Editing a minibinder against a DUF47 family protein

The target is a DUF47 family protein from Candidatus Methanomethylicales.

Target sequence: MWRRLASLPFRGTSEKLREHQSLVLKSVELLGELVSACRMGDWAQVRSTAERIAALEREADEVKRGIEINLYKGTLFVGLKEDFLRLAEALDAISDRAKDASRIISSREPRQGELQAFFQDCPNVERLIAGTIEIVRDLEGAVGLLDKDSKEAIAAAHRVEKTEERLDEIKLDILMQLSRHESEFSTLTYLQLRDFILMVDAIADAAEDGSDVLTAMILKATF

Starting binder: MTLEEAARAFLREVLEEQGADEYDPDDDFSVELIGPERLPDGRLRARAIFYPDPDDGVIILEREA

Backbone model:
């Protein structure tokens, strides 16, 4: 029995999406290095890593624009092209939020030791980052499977959703720890840390949004 | 019936479902056939990748037995 595995809007769709997602994944992986620099108190490395994340986001945005140009052409698959536009936009939000998170934490140098002490005393920050990287890696895998194995692509998307639920709990634990120790920080450093944690969580939310779009696209093609 | 002939017959059904009846599965599409190949669980898988002309799209069909 034959089935339609995939319809793609242009030749090279999968390759371009993989190129885009590779850059997005790298931008999120660098948040791990950024947090490590915070733990070490190495503010110069925090700033330089944030610049590298912004550069990757610019590259990812360029690849996304190339995808959009190709989606604008042709007349066959108009509805599919609209779906891929939604997918590309949802996926691109991940690197944009990674850039924003990096800018929040690098925007000012806190008083000596404040960030270092928090990141050393709160291992859940590293767990949040690692889980966020895991989500984005699973989503990259799901995108790469669109034209190869739609069942495994859906399975990967489900792992993204499940992991995001776990990360939401880790985020709440971090925010509670931050609140319990608020007297250890200046008000500006407290807000900087809170905003950073919330923006990292927003990366996971964007990845879940992307997985929802991808799943809906695959289910529309169900045989 | 050849693998290609079977895939093109099924492509006609797909085009009708998508409202693309104006396309002829025999004349308006080139095909790349992959397989049949044996999967680790013993099933045979074949794929037909269709490229419409003049559009840039791709339709991928699969059969497992």
């Amino acid at each position: 029995m034959w089935r339609r595995l995939a319809s793609l809007p242009f030749r090279g769709t999968s390759e371009k999406l993989r190129e885009h997602q590779s850059l997005v994944l790298k931008s999120v992986e660098l948040l791990g290095e950024l947090v490590s620099a915070c733990r070490m108190g190495d503010w110069a490395q925090v700033r330089s890593t944030a610049e590298r994340i912004a550069a990757l986001e610019r590259e990812a945005d360029e690849v996304k624009r190339g995808i959009e140009i190709n989606l604008y052409k042709g007349t066959l698959f108009v509805g599919l092209k609209e779906d891929f536009l939604r997918l590309a936009e949802a996926l691109d939000a991940i690197s944009d939020r990674a850039k924003d998170a990096s800018r929040i934490i690098s925007s000012r140098e806190p008083r000596q030791g404040e960030l270092q002490a928090f990141f050393q005393d709160c291992p859940n920050v590293e767990r949040l980052i690692a889980g966020t990287i895991e989500i984005v890696r699973d989503l990259e895998g799901a995108v790469g499977l669109l034209d190869k194995d739609s069942k495994e692509a859906i399975a990967a998307a489900h792992r993204v959703e499940k992991t995001e639920e776990r990360l939401d709990e880790i985020k709440l634990d971090i925010l509670m720890q931050l609140s319990r120790h608020e007297s250890e920080f200046s008000t500006l450093t407290y807000l900087q840390l809170r905003d950073f944690i919330l923006m990292v969580d927003a990366i996971a939310d964007a990845a879940e949004d992307g997985s929802d779009v991808l799943t809906a696209m695959i289910l529309k093609a169900t045989f | 019936m050849t693998l290609e002939e079977a895939a093109r017959a099924f492509l006609r059904e797909v085009l009708e479902e998508q409202g693309a009846d104006e396309y002829d599965p025999d004349d308006d599409f080139s095909v790349e056939l992959i397989g049949p190949e044996r999967l680790p669980d013993g099933r045979l898988r074949a794929r037909a990748i269709f490229y419409p002309d003049p559009d840039d799209g791709v339709i991928i069909l699969e059969r497992e037995a």

All structures and binding effects described here are computed predictions, not laboratory measurements.

1. Problem: The starting binder is the first template, the design to beat. What does p.Gly57Val do in its fourth strand? Solution: It is expected to hurt. Gly57 only grazes target Leu8, Pro9, Phe10 and Phe77, and the valine variant cannot be placed reliably. A side chain that branches next to the backbone may fit poorly here.

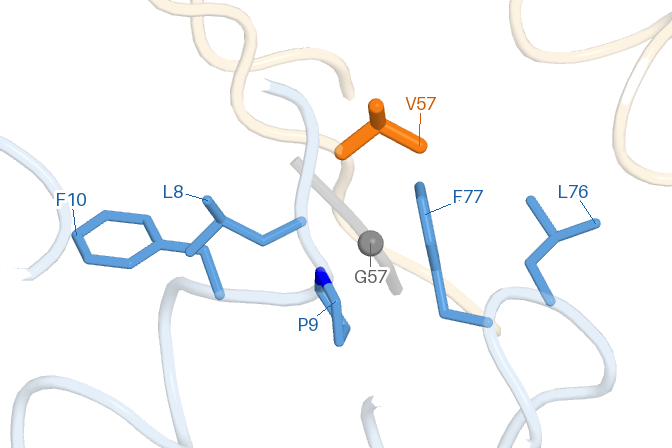
Edit p.Gly57Val near target Leu8, Phe10 and Phe77, with the old residue gray, the new one orange and the target's residues blue. Dashes in these pictures mark polar contacts in a single prediction; a bond that most other predictions lack is treated as absent in the text.

2. Problem: How does p.Asp55Ile fare on the same strand? Solution: Predicted affinity falls. Asp55 rests against target Gly74 and Leu76 and hydrogen-bonds to the backbone of Thr75 and Leu76. An isoleucine side chain cannot form such bonds, which may be why no convincing complex emerges.

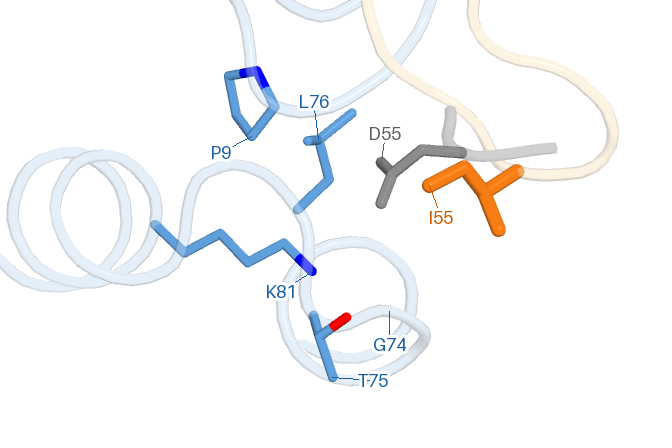
Edit p.Asp55Ile beside target Gly74, Thr75 and Leu76.

3. Problem: What follows from p.Asp21Pro in a binder loop? Solution: It is predicted to be deleterious, leaving the binder's placement uncertain. Asp21 has no lasting contact with the target, so the contacts do not explain this.

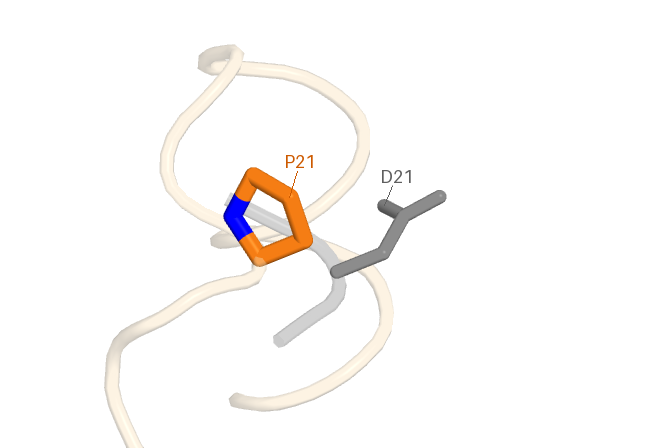
Edit p.Asp21Pro, with no target residue close enough to draw.

4. Problem: What about p.Ile59Met/p.Glu62Asp in the fourth strand? Solution: Predicted affinity falls sharply, with no dependable binding mode. Ile59 lies against target Arg4 and Phe77, while Glu62 holds target Arg3 by a backbone hydrogen bond and a salt bridge. Either the more flexible methionine or the shorter acid could be responsible.

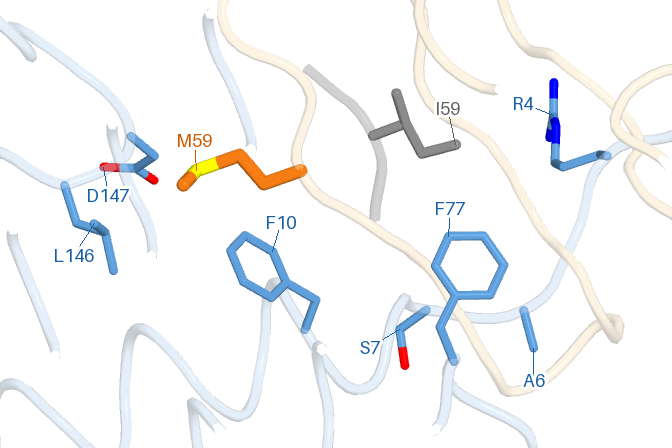
Edit p.Ile59Met near target Arg4, Ala6 and Phe77.

5. Problem: Does lengthening a fourth-strand acid with p.Asp56Glu matter? Solution: The variant comes out behind in the prediction. Glu56 keeps the backbone hydrogen bond to target Arg11 but loses aspartate's packing against target Phe10. In this template, the extra length seems to bring nothing in return.

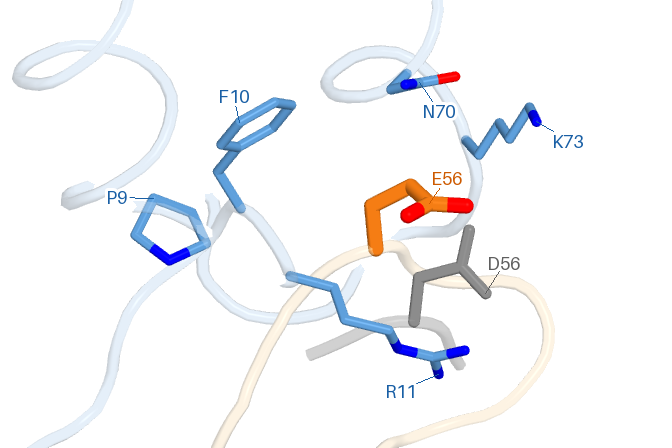
Edit p.Asp56Glu beside target Phe10 and Arg11.

6. Problem: How does the binder's first helix respond to p.Val14Thr? Solution: The edit is expected to reduce affinity. Val14 leans on target Arg4, and the variant has no clear placement. Threonine trades a methyl for a hydroxyl, suggesting that nonpolar character matters here.

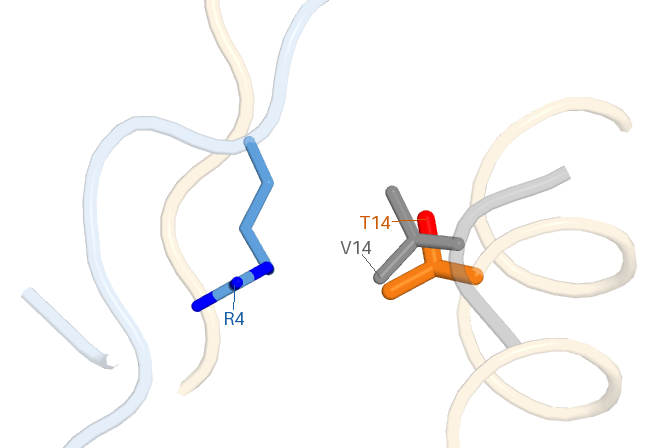
Edit p.Val14Thr beside target Arg4.

7. Problem: What happens with p.Asp56Glu/p.Gly57Leu in the fourth strand? Solution: Predicted affinity rises, and both edits enter the template. Glu56 forms a salt bridge with target Arg11, and Leu57 packs against target Phe77. Binder Phe10 and Glu13 newly engage target Arg4, and binder Val14 reaches Phe77, although some packing against target Trp2 and Leu5 is lost. Since Glu56 alone falls behind in round 5, leucine appears to make the difference.

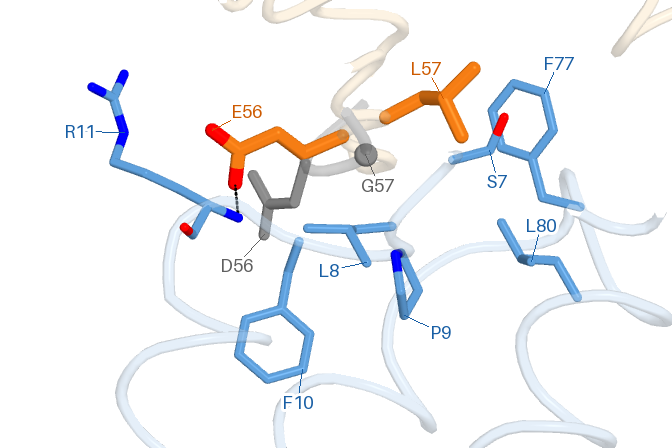
Edits p.Asp56Glu/p.Gly57Leu near target Phe10, Arg11 and Phe77.

8. Problem: How does a smaller side chain on that strand, p.Leu57Ala, compare? Solution: It is expected to hurt. Ala57 still touches target Phe77, and binder Leu11 joins it, but a lone methyl probably covers the aromatic ring less fully than Leu57 does.

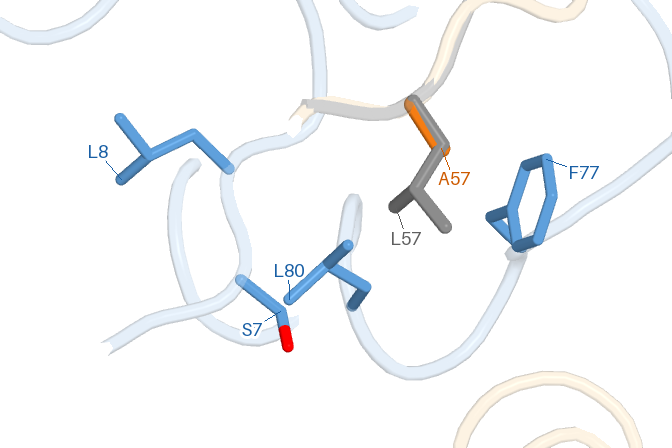
Edit p.Leu57Ala near target Phe77 and Leu80.

9. Problem: What comes of p.Leu44Arg/p.Leu57Gly, in the third and fourth strands? Solution: The pair comes out behind in the prediction. Arg44 gives up leucine's contact with target Trp2, and Gly57 merely brushes target Phe77. The binder shifts, gaining other contacts with target Trp2 and Ser7 but losing the helix contacts won in round 7. Either missing leucine could contribute.

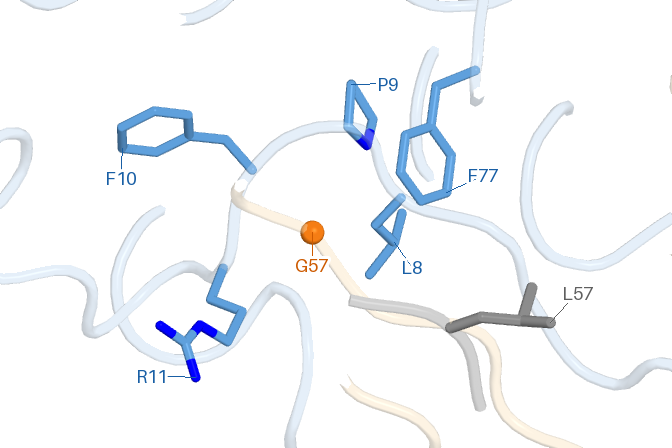
Edit p.Leu57Gly near target Phe10 and Phe77, with the old binder laid onto the new pose.

10. Problem: What does p.Leu57Pro/p.Arg63Lys do in the fourth strand? Solution: It is predicted to be strongly deleterious, and no reliable complex results. In the template, Leu57 meets target Phe77, and Arg63 lies against target Met1 and Trp2. Proline may distort the strand, but its effect cannot be separated from lysine's.

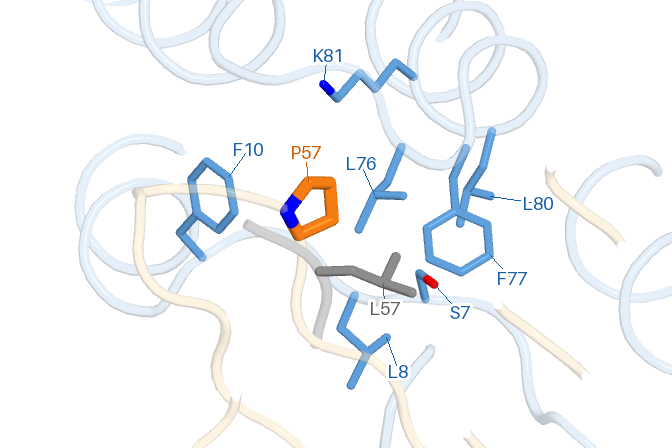
Edit p.Leu57Pro near target Leu8, Phe10 and Phe77.

11. Problem: How does p.Leu15Ser/p.Leu57Trp fare, spanning the first helix and fourth strand? Solution: Predicted affinity falls steeply, and the binder's position becomes uncertain. Both leucines pack against target Phe77. Serine removes hydrophobic surface and tryptophan may crowd the site, though neither is tested alone.

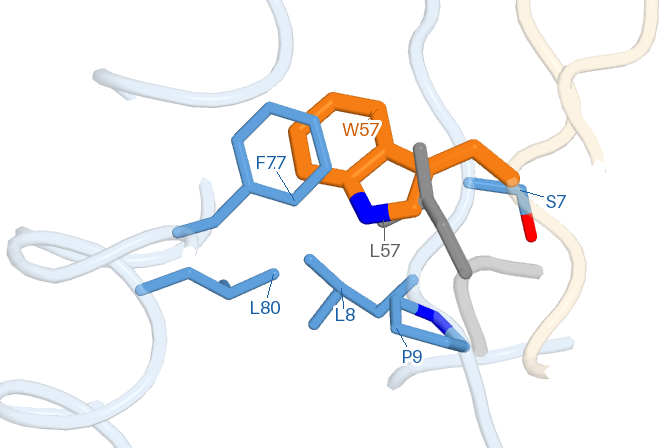
Edit p.Leu57Trp near target Phe77 and Leu80.

12. Problem: What is the effect of p.Pro52Ile in the third strand? Solution: It is expected to reduce affinity. Both residues only skim target Leu76, but the binder moves. It regains contacts with target Trp2, Leu5 and Lys148 while its helix loses contacts with target Arg4 and Phe77, apparently a poor exchange.

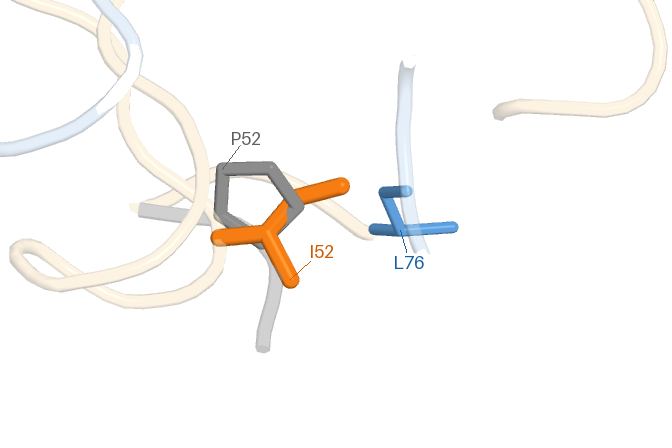
Edit p.Pro52Ile near target Leu76, with the old binder laid onto the new pose.

13. Problem: Where does p.Gln18Val, in the first helix, leave the design? Solution: It comes out ahead in the prediction and becomes the template. Gln18 touches target Phe77, Gly79 and Leu80, hydrogen-bonding to the backbone of the last two. Val18 keeps only the Phe77 contact. A compact nonpolar group beside that ring may be worth more than hydrogen bonds that compete with water.

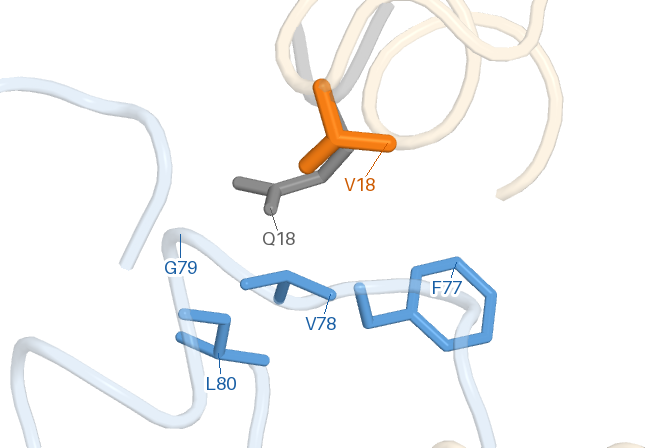
Edit p.Gln18Val beside target Phe77, Gly79 and Leu80.

14. Problem: Back in the third strand, what does p.Pro52His do? Solution: It is expected to enhance affinity and joins the template. Neither proline nor histidine keeps a stable contact with the target here, so the contacts leave the gain unexplained.

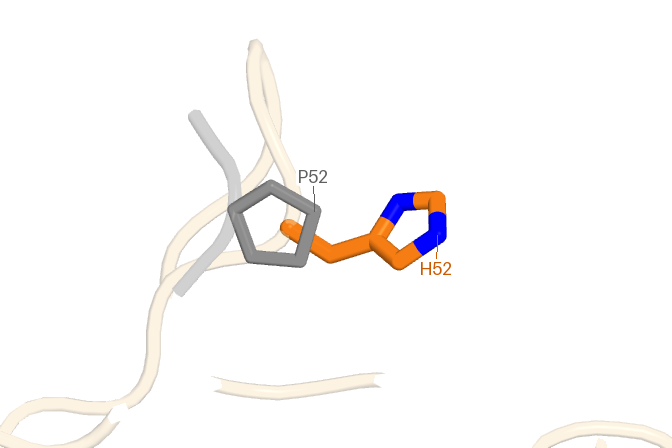
Edit p.Pro52His, with no target residue near enough to show.

15. Problem: How does p.Arg63Ile fare, late in the fourth strand? Solution: It is expected to hurt greatly, and the variant finds no trustworthy placement. Arg63 packs against target Met1 and Trp2. Arginine's long chain and flat, charged tip suit a tryptophan neighbour, and isoleucine probably cannot substitute for them.

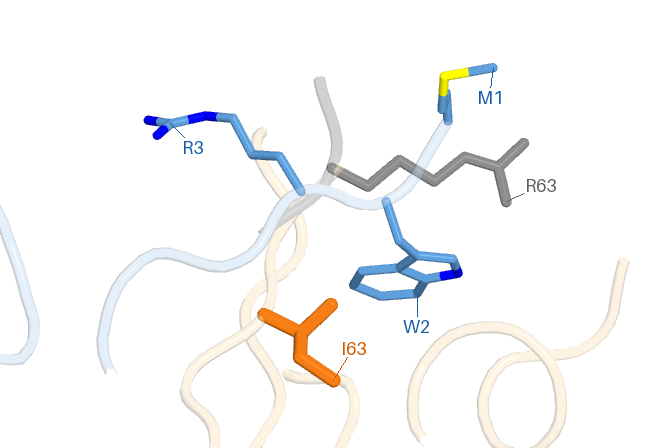
Edit p.Arg63Ile near target Met1, Trp2 and Arg3, with the variant laid onto the earlier pose.

16. Problem: What follows from p.Tyr23Lys/p.Tyr51Glu, in a loop and the third strand? Solution: The pair comes out far behind in the prediction. Tyr23's packing against target Leu76 and Tyr51's hydrogen bond to target Arg11 both disappear. Arg11 also loses its salt bridge to binder Glu32 and sits near binder Arg45 and Arg47, which may repel it. Target Phe77 gains binder Phe50 but loses binder Val14 and Phe29. Neither edit can be singled out.

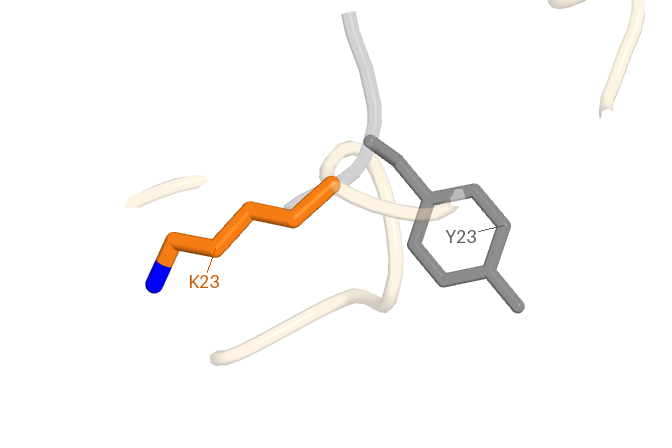
Edit p.Tyr23Lys, with the old binder laid onto the new pose and no target residue close enough to draw.

17. Problem: What does p.Leu3Phe/p.Arg63Phe do in the first helix and fourth strand? Solution: It is predicted to be highly deleterious, with no well-defined complex. Leu3 and Arg63 both touch target Trp2, and Arg63 also meets target Met1. The new rings may crowd this site, or losing arginine may be enough, as round 15 suggests.

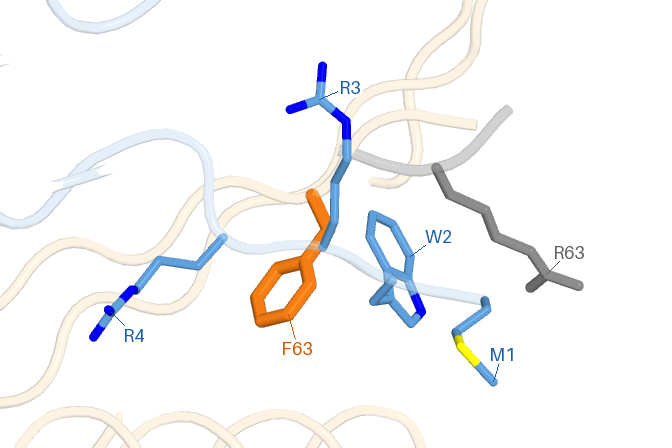
Edit p.Arg63Phe near target Met1 and Trp2, with the variant laid onto the earlier pose.

The best design is the template from round 14. It carries p.Gln18Val/p.Pro52His/p.Asp56Glu/p.Gly57Leu, has a confidently modelled interface and comes out far ahead of the start in the prediction.

Final binder: MTLEEAARAFLREVLEEVGADEYDPDDDFSVELIGPERLPDGRLRARAIFYHDPDELVIILEREA

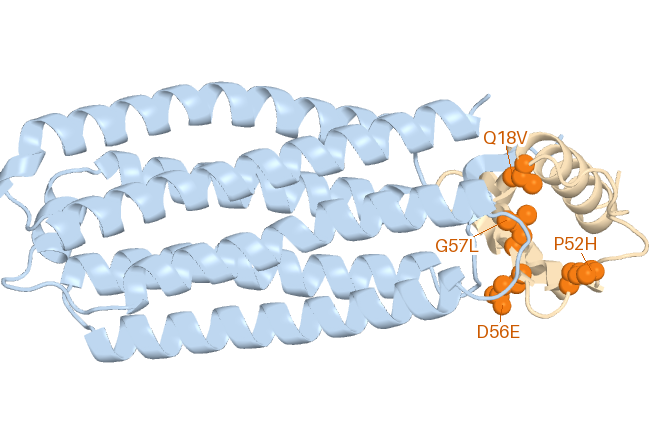
The final complex, with the target pale blue, the binder pale orange and side chains that differ from the start as orange spheres.

What does this target want from a binder? The predictions favor a fourth strand whose Val58, Ile60 and Glu62 pair backbone to backbone with the target between Arg3 and Leu8. Around target Phe77, they favor medium-sized aliphatic side chains, namely binder Val14, Leu15, Val18 and Leu57. Target Trp2 is met by binder Leu3, Phe10, Leu44 and Leu61, together with the long side chain of Arg63.

The favored polar contacts are specific. Binder Asp55 bonds to the backbone of target Thr75 and Leu76, binder Glu62 and Glu17 pair with target Arg3 and Arg4 respectively, and binder Glu32, Tyr51 and Glu56 engage target Arg11. Glu56 comes out ahead only alongside Leu57, and His52 is favored without an evident contact.

The predictions argue against alanine or valine at binder position 57, threonine at 14, proline at 21, and isoleucine at 52, 55 or 63. Less certainly, because the edits come in pairs, they also discourage proline or tryptophan at 57, added rings beside target Trp2, and charged replacements for binder Tyr23 and Tyr51.